Scientist: The target is an ArsR family transcriptional regulator, or possibly one domain of it: MVNKQFWKDYSFIMRSKQRKTILLVMERPMTVTEIKNKTDLSLSDTSRVLRRFKIEGLAKCINPEDHLGRIYQLSERGEKIKEKLEKS

The starting minibinder is: NEEKLSKKKKKILKQFIKEVLKMLENGASPNIIMDFVDAMLDMYLSGEVTPEEVKEMGEAFLEGSEEDEEEEKLEEEEDEDEEEELEEKKEKKQ

Here is the predicted structure of the unmutated complex.
Amino acid sequence: MVNKQFWKDYSFIMRSKQRKTILLVMERPMTVTEIKNKTDLSLSDTSRVLRRFKIEGLAKCINPEDHLGRIYQLSERGEKIKEKLEKS
Amino acid sequence: NEEKLSKKKKKILKQFIKEVLKMLENGASPNIIMDFVDAMLDMYLSGEVTPEEVKEMGEAFLEGSEEDEEEEKLEEEEDEDEEEELEEKKEKKQ
């Protein structure tokens, strides 16, 4: 039985192709540029999506004091949603 | 067995249609509705979801679309600064 937080997180990802694309390529701590290079998204779009992931609690920024070269890692909740998508 | 699965899928489908109708009544864009369909289609076909879970997902989609619009306005203002920094870094690599 899944909880309401899972459905909110899943909905958040499924409402955006960009969010789905970025979530699926995040296999380890990665810079914005590394993530962008694995997708067809612009650097701007990639950065915007990752910031939304951080705000929603699906990702965290490892070096928040830097304005360049930011590194993002999925949270435990983000990993759960990625796992769900990969099973599909 | 197939009869039990068919009845389960029928209940799920009825709830799914109800949620789509709610989205239409609330003026949800076709894009939001199609994203909801994509999210639920696999679970519907496999029978991995209950009617209550379909309802919760529909509610999350409607509420989340309003949040997305507000966050996009704020992000545009902030992204302009970050985008300029990223473009500068890109040029140095050339």
């Amino acid at each position: 039985m899944v909880n309401k937080q899972f459905w909110k997180d899943y909905s958040f990802i499924m409402r955006s192709k960009q969010r789905k694309t970025i979530l699926l390529v995040m296999e380890r701590p990665m810079t914005v540029t590394e993530i962008k290079n694995k997708t067809d998204l612009s650097l701007s779009d990639t950065s915007r999506v990752l910031r939304r992931f951080k705000i929603e609690g699906l990702a965290k920024c490892i070096n928040p004091e830097d304005h360049l070269g930011r590194i993002y890692q999925l949270s435990e909740r983000g990993e759960k949603i990625k796992e769900k998508l990969e099973k599909s | 067995n197939e009869e039990k699965l068919s009845k389960k899928k029928k209940k799920i489908l009825k709830q799914f249609i109800k949620e789509v109708l709610k989205m239409l009544e609330n003026g949800a864009s076709p894009n939001i509705i199609m994203d909801f369909v994509d999210a639920m289609l696999d679970m519907y076909l496999s029978g991995e979801v209950t009617p209550e879970e379909v309802k919760e997902m529909g509610e999350a989609f409607l509420e989340g679309s309003e949040e997305d619009e507000e966050e996009e306005k704020l992000e545009e203002e902030e992204d302009e600064d970050e985008e300029e920094e990223l473009e500068e870094k890109k040029e140095k690599k050339q």

Colleague: Every structure and outcome here is computed, and none has experimental support.

Scientist: The first step makes binder edits p.Met57Ile, p.Phe61Gln, p.Glu83Ser and p.Leu86Val. Met57 rests on target Trp7, Tyr10 and Ser11, and Phe61 on target Ser11, Met14 and Arg15. Glu83 grazes target Ser44; Leu86 has no stable partner. Improvement or liability?

Colleague: A predicted liability, with no reliable pose. Shrinking two hydrophobic contacts and making one polar may be responsible, though the edits can't be separated.

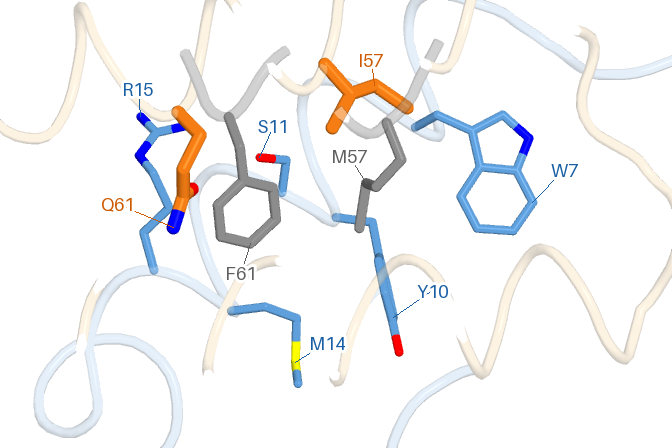
Binder edits p.Phe61Gln and p.Met57Ile near target Trp7, Tyr10, Ser11, Met14 and Arg15, with old side chains gray, new ones orange and target residues blue. Dashes in these pictures mark polar contacts in a single prediction; only those that persist from model to model count as bonds in the text.

Scientist: In binder helix 3, Glu56 lies against target Lys4. Does p.Glu56Phe make the binder less sticky?

Colleague: No, it's predicted to be stickier, and becomes the working design. Phe56 touches target Lys4 and Trp7, and binder Met40 also reaches that tryptophan. Covering its ring probably outweighs the lost salt bridge between binder Glu48 and target Lys84.

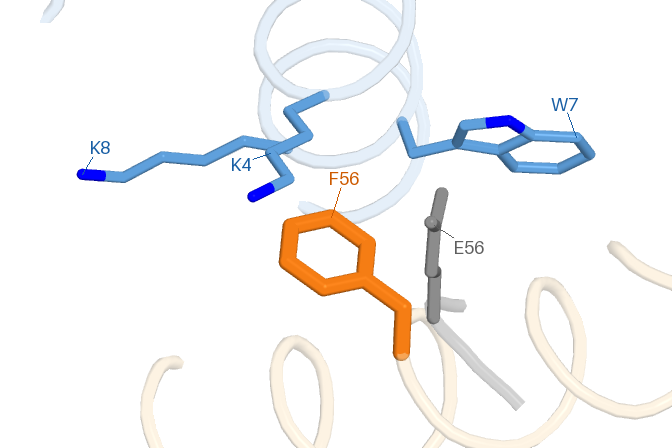
Edit p.Glu56Phe near target Lys4, Trp7 and Lys8.

Scientist: Next come p.Met40Trp, p.Asp42Pro, p.Glu53Arg and p.Leu86Lys. Met40 and Glu53 contact target Trp7, Asp42 brushes target Ser88, and Leu86 meets target Leu68. Should I expect binding to change?

Colleague: Yes, for the worse in the prediction. Arg53 still reaches target Trp7, but binder Trp40 and Val49 don't. That thinner coverage may matter, as may proline straining binder helix 2.

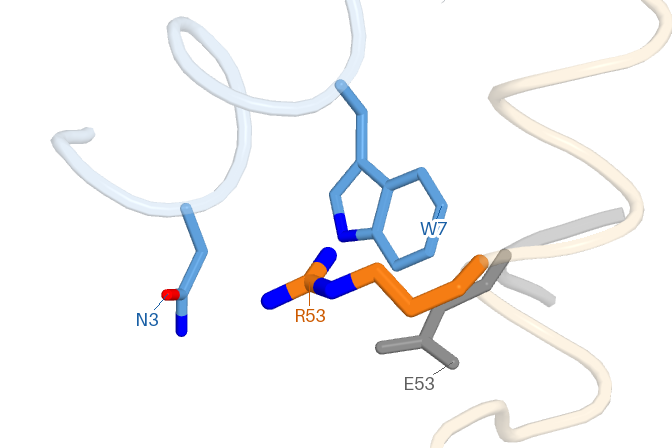
Edit p.Glu53Arg near target Asn3 and Trp7.

Scientist: Are p.Phe56Ile, p.Ala60Met, p.Asp68Asn and p.Lys89Gly an upgrade? Phe56 covers target Lys4 and Trp7, Ala60 skims target Ser11 and Arg15, and Lys89 touches target Leu68. Asp68 forms salt bridges with target Arg15, Arg19 and Arg52.

Colleague: No, a large predicted downgrade, without a dependable pose. Removing the charge that holds the arginine cluster is a plausible cause, though crowding at binder position 60 could contribute.

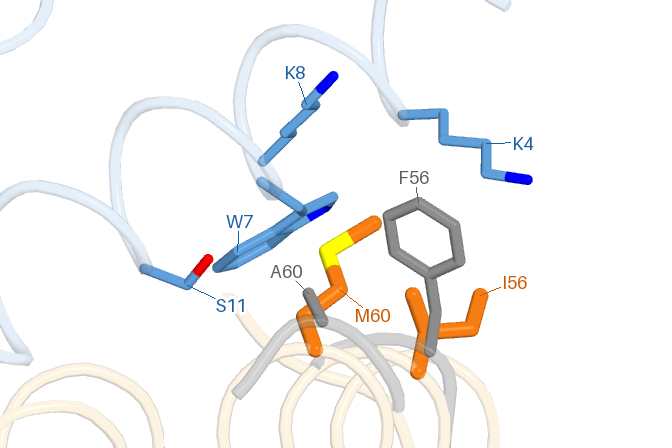
Edits p.Ala60Met and p.Phe56Ile near target Lys4, Trp7, Lys8 and Ser11.

Scientist: Does p.Lys89Leu alone help or hurt? That helix 4 lysine leans on target Leu68.

Colleague: Neither; it's predicted to be neutral. Leu89 finds no lasting partner, so the original contact probably adds little. The working design stays.

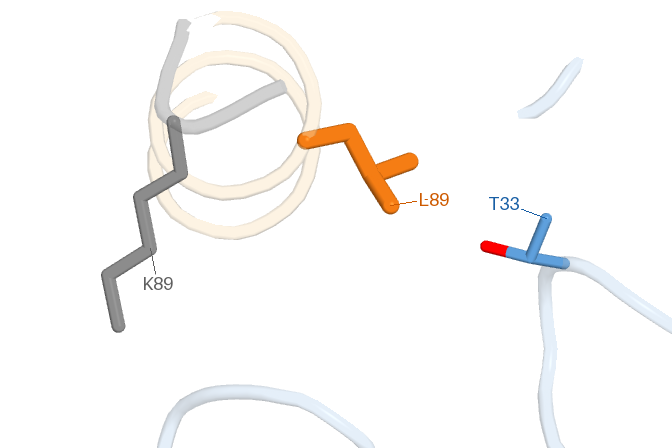
Edit p.Lys89Leu near target Thr33, with the old binder laid onto the new pose.

Scientist: Binder loop residue Glu82 grazes target Ser47, Arg51 and His67. Is the p.Glu82Asp variant less sticky?

Colleague: No, about equally sticky in the model, and it isn't kept. The pose shifts and Asp82 hydrogen-bonds to target Ser44 and Ser47. Exposed hydrogen bonds may gain little over bonds to water.

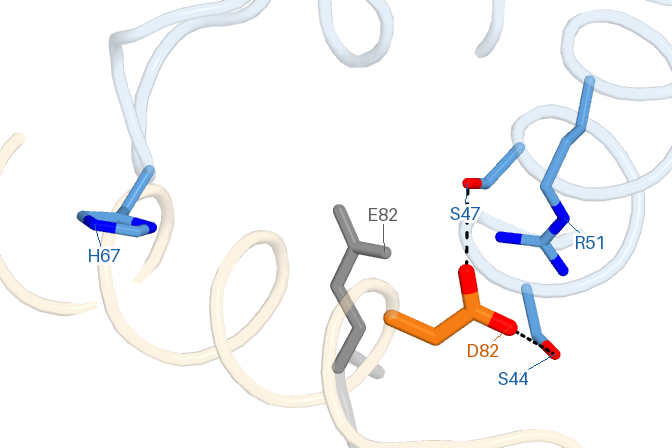
Edit p.Glu82Asp near target Ser44, Ser47, Arg51 and His67.

Scientist: Binder Glu83 touches and hydrogen-bonds to target Ser44. Would p.Glu83Ile leave binding intact?

Colleague: Yes, predicted binding hardly moves. Isoleucine keeps the contact without the hydrogen bond, suggesting that bond is dispensable. We keep Glu83.

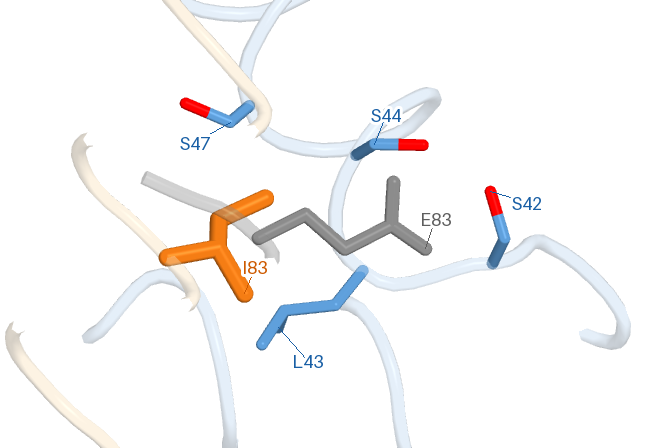
Edit p.Glu83Ile near target Ser42, Leu43, Ser44 and Ser47.

Scientist: Binder Glu53, in helix 3, sits against target Trp7. Is p.Glu53Asp an upgrade?

Colleague: No, it's a predicted downgrade. Asp53 still touches that tryptophan, so the contacts don't explain it. Aspartate's shorter reach or weaker helix preference might.

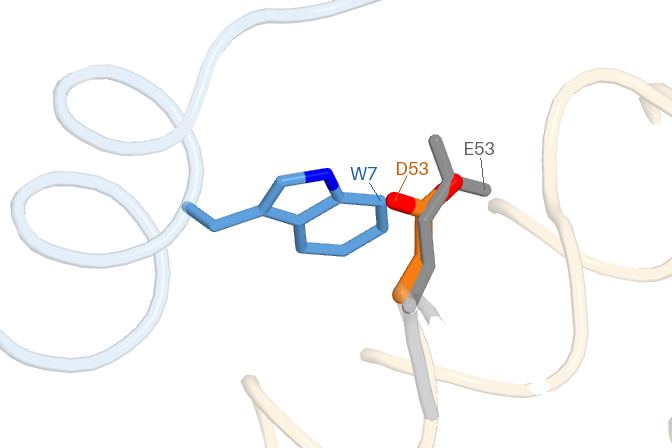
Edit p.Glu53Asp beside target Trp7.

Scientist: Do p.Phe61Pro, p.Glu71Arg and p.Glu75Asp improve binding? Along helix 3, Phe61 covers target Ser11, Met14 and Arg15, Glu71 meets target Arg52, and Glu75 meets target Arg48.

Colleague: They're a severe predicted liability, leaving no trustworthy pose. Proline removes the aromatic ring and could kink the helix, while Arg71 would face a like charge. Either might be responsible.

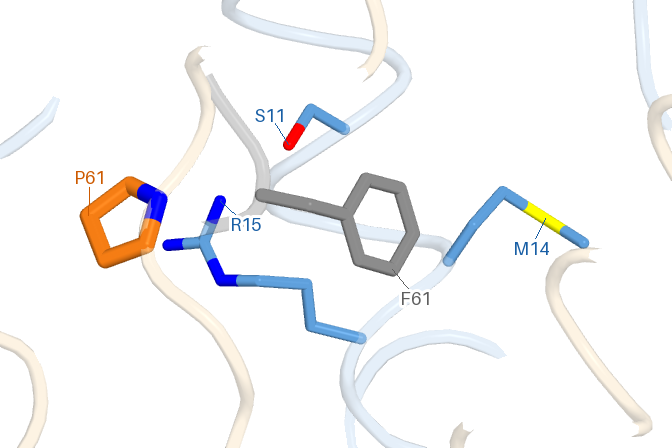
Edit p.Phe61Pro near target Ser11, Met14 and Arg15, with the variant laid onto the earlier design's pose.

Scientist: Now take p.Ser46Lys, p.Glu67Lys, p.Glu82Asp and p.Leu86Lys. Ser46 has no regular partner, and Glu67 sits near the like-charged target Glu56. Glu82 skims target Ser47, Arg51 and His67, while Leu86 contacts target Leu68. Less sticky?

Colleague: No, stickier by prediction, and this becomes the working design. The pose shifts, and binder Phe56 adds target Lys8. Of the new residues, only Lys86 even grazes the target, at Leu43. Relieving repulsion at binder position 67 is a reasonable explanation, but it isn't isolated.

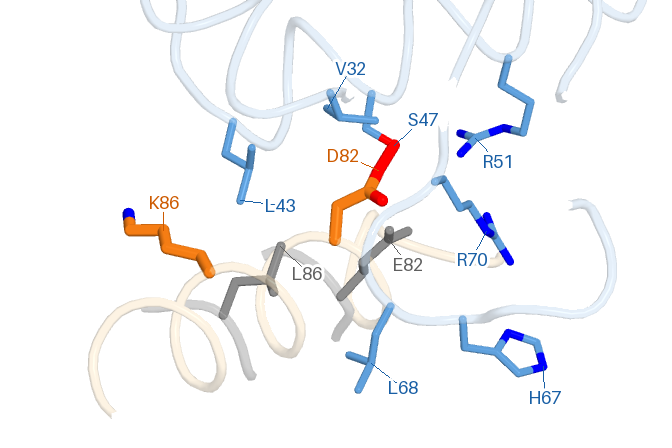
Edits p.Glu82Asp and p.Leu86Lys near target Leu43, Ser47, Arg51, His67 and Leu68.

Scientist: Binder Glu83 now lacks a consistent partner. Should p.Glu83Ile change binding in this setting?

Colleague: It's expected to leave it intact. Ile83 makes no lasting contact either, so the position appears peripheral. The edit isn't retained.

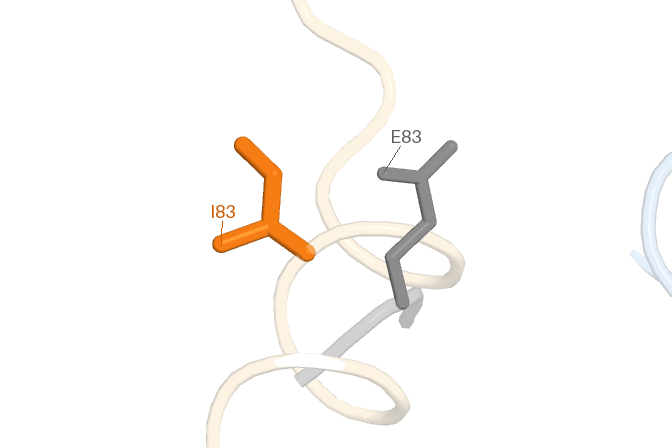
Edit p.Glu83Ile, with the old binder laid onto the new pose and no target residue close enough to draw.

Scientist: Are p.Met43Leu, p.Phe61Trp and p.Glu85Met an upgrade? Met43 contacts target Trp7, Tyr10 and Lys84; Phe61 covers target Ser11, Met14 and Arg15; Glu85 brushes target Arg70.

Colleague: No, a predicted sideways move, so none is kept. Trp61 holds the same patch in a shifted pose, while Leu43 loses target Lys84. Binder Glu53 gains a hydrogen bond to target Trp7, but binder Ala39 leaves target Tyr10. Gains and losses may cancel.

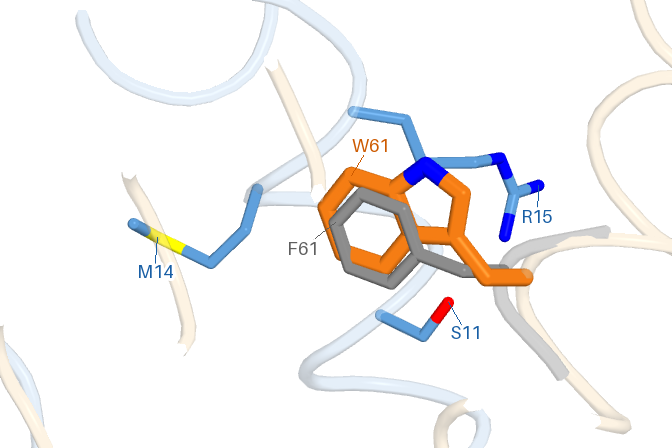
Edit p.Phe61Trp near target Ser11, Met14 and Arg15.

Scientist: Consider p.Asp38Glu, p.Phe61Leu, p.Asp81Glu and p.Glu83Lys. Asp38 grazes target Met14, Phe61 spans target Ser11, Met14 and Arg15, and the others have no stable contacts. Improvement or liability?

Colleague: A large predicted liability. Leu61 touches target Ser11 and Arg15, with a backbone hydrogen bond to the serine, but misses Met14. Binder Asp35 reaches that methionine instead. The patch may need an aromatic ring's breadth, although the other edits cloud this.

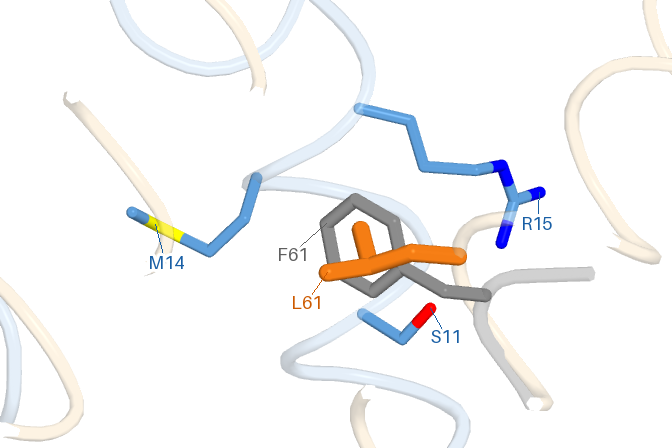
Edit p.Phe61Leu near target Ser11, Met14 and Arg15.

Scientist: Binder Glu2, in helix 1, has no regular target contact. Does p.Glu2Leu make it less sticky?

Colleague: No, the model finds it about equally sticky. The pose shifts, but Leu2 also has no partner, which probably explains the indifference. We keep Glu2.

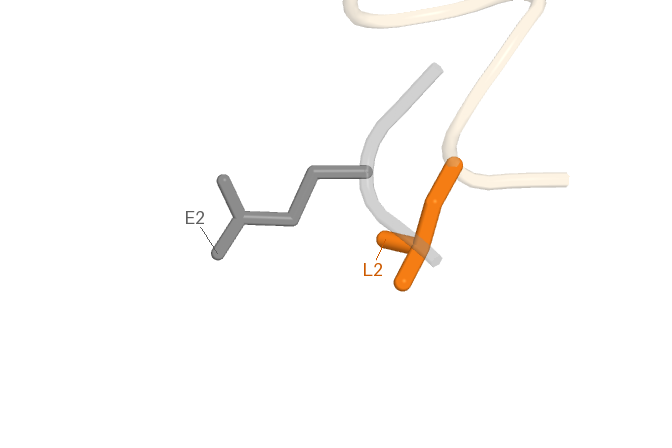
Edit p.Glu2Leu, with no target residue close enough to draw.

Scientist: What should I expect from p.Phe56Ala, p.Phe61Trp and p.Lys89Leu? Phe56 contacts target Lys4, Trp7 and Lys8; Phe61 covers target Ser11, Met14 and Arg15; Lys89 skims target Thr33.

Colleague: A predicted change for the better, giving a new working design. The pose shifts: Ala56 retains target Trp7, binder Ala60 meets target Lys8, and Leu89 has no steady partner. Trp61 keeps its patch and adds a backbone hydrogen bond to target Ser11. Perhaps the smaller residue lets the larger ring settle, but no single edit earns the credit.

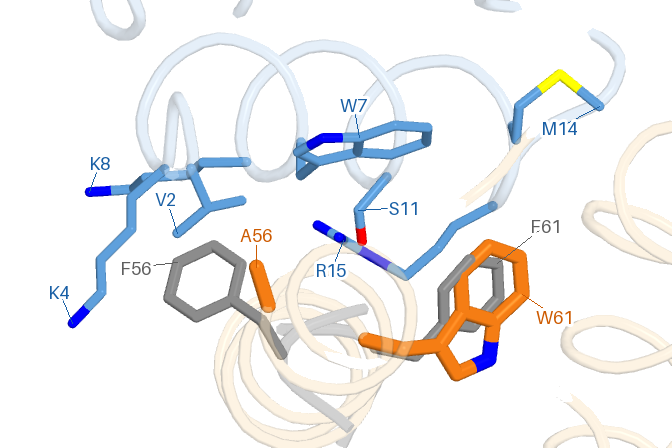
Edits p.Phe61Trp and p.Phe56Ala near target Lys4, Trp7, Lys8, Ser11, Met14 and Arg15.

Scientist: Are p.Ala56Gln, p.Ser65Glu, p.Glu71Leu and p.Glu75Gln an upgrade? Ala56 touches target Trp7, Ser65 brushes target Arg15, Glu71 rests on target Arg52, and Glu75 forms a salt bridge with target Arg48.

Colleague: No, a predicted downgrade. Those residue pairs remain in contact and Gln56 adds target Lys4, but the salt bridge goes, as does binder Trp61's backbone hydrogen bond. Neutralizing acids that face arginines may be the cost.

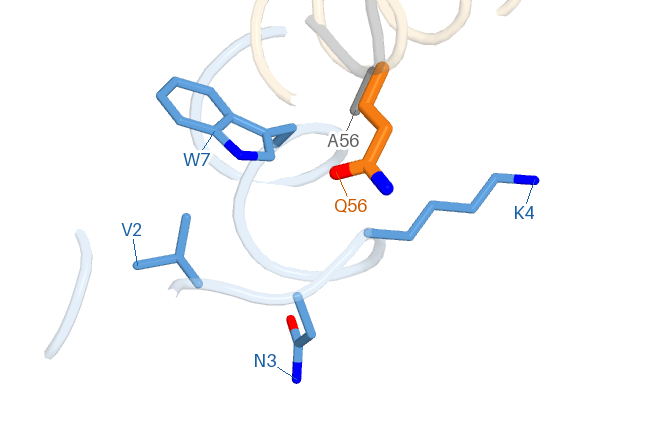
Edit p.Ala56Gln near target Val2, Asn3, Lys4 and Trp7.

Scientist: Do p.Glu53Val, p.Ala56Val, p.Gly64Ser and p.Glu75Phe help or hurt? Glu53 contacts target Val2 and Trp7, Ala56 shares that tryptophan, Gly64 grazes target Arg15, and Glu75 pairs with target Arg48.

Colleague: They're predicted to hurt badly. Binder positions 49, 53 and 56 all lose target Trp7, and Phe75 loses target Arg48. Ser64 hydrogen-bonds to target Arg15 and salt bridges appear elsewhere, but these apparently can't compensate.

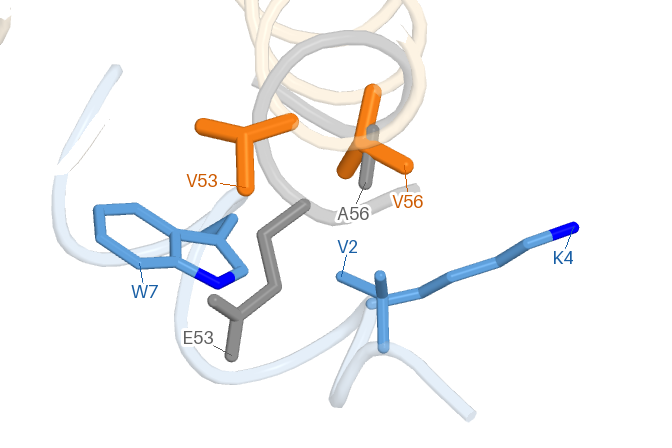
Edits p.Ala56Val and p.Glu53Val near target Val2, Lys4 and Trp7.

Scientist: Is the binder less sticky with p.Met40Phe, p.Ala60Glu, p.Asp68Glu and p.Glu75Arg? Met40 skims target Trp7, Ala60 meets target Lys8, Asp68 bridges target Arg15, Arg19 and Arg52, and Glu75 bridges target Arg48.

Colleague: Yes, far less sticky in the prediction. Glu68 preserves its bridges and Glu60 gains one to target Lys4, but Arg75 sits near target Arg52. The pose shifts, separating binder Met57 from target Ser11 and binder Val49 from target Trp7. Repulsion and added bulk are both plausible causes.

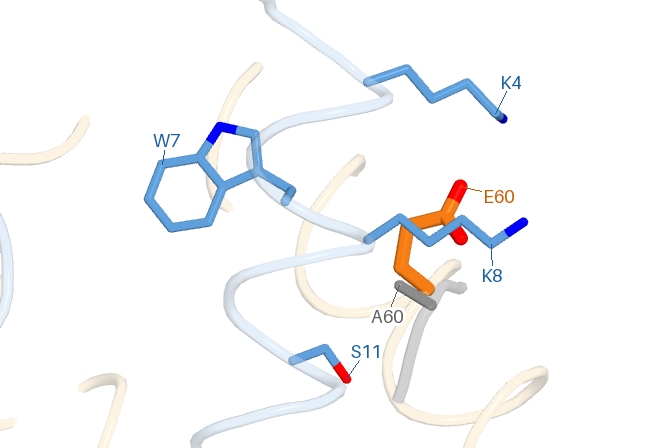
Edit p.Ala60Glu near target Lys4, Trp7, Lys8 and Ser11.

Scientist: Would p.Ala60Gly, p.Ser65Asp and p.Lys67Ile leave binding intact? Ala60 touches target Lys8, Ser65 brushes target Arg15, and Lys67 now forms a salt bridge with target Glu56.

Colleague: They change it, much for the worse by prediction. In a shifted pose, Asp65 bridges target Arg15, and Ile67 trades its salt bridge for target Phe12 and Arg52. Gly60 only grazes the target, and binder Ala39 and Val49 lose their hydrophobic contacts. Glycine may also loosen the helix.

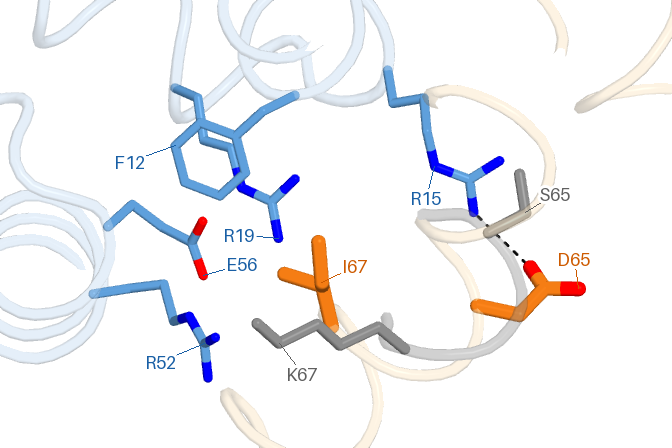
Edits p.Lys67Ile and p.Ser65Asp near target Phe12, Arg15, Arg19, Arg52 and Glu56.

Scientist: Which design comes out best overall?

Colleague: The one carrying p.Ser46Lys, p.Glu56Ala, p.Phe61Trp, p.Glu67Lys, p.Glu82Asp, p.Leu86Lys and p.Lys89Leu. It has a confidently modelled interface and is predicted to bind far better than the start: NEEKLSKKKKKILKQFIKEVLKMLENGASPNIIMDFVDAMLDMYLKGEVTPEEVKAMGEAWLEGSEKDEEEEKLEEEEDEDDEEEKEELKEKKQ

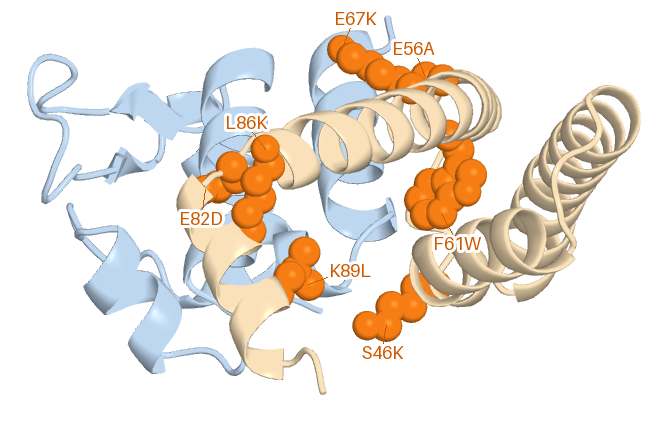
The final complex, with the target pale blue, the binder pale orange and side chains that differ from the start as orange spheres.

Scientist: So what does this target want from a binder?

Colleague: The predictions favor a helix that joins hydrophobic packing to matched charges. Binder Met43, Val49, Glu53 and Met57 surround target Trp7, with the methionines also covering target Tyr10. Binder position 56 does well with alanine or phenylalanine against that tryptophan, depending on context. Position 60 seems to suit alanine, and position 61 a broad aromatic ring over target Ser11, Met14 and Arg15.

Farther along, the predictions favor acids at binder positions 68, 71 and 75, facing target Arg15, Arg19, Arg52 and Arg48, and lysine at 67 opposite target Glu56. Binder positions 2, 82, 83 and 89 matter little when edited alone.

Shortening binder Glu53 is disfavored even by itself. Evidence from combined edits also argues against proline or added glycine in the contact helix, neutral or positive replacements for those acids, and new polar contacts gained at the expense of packing around target Trp7 and Met14.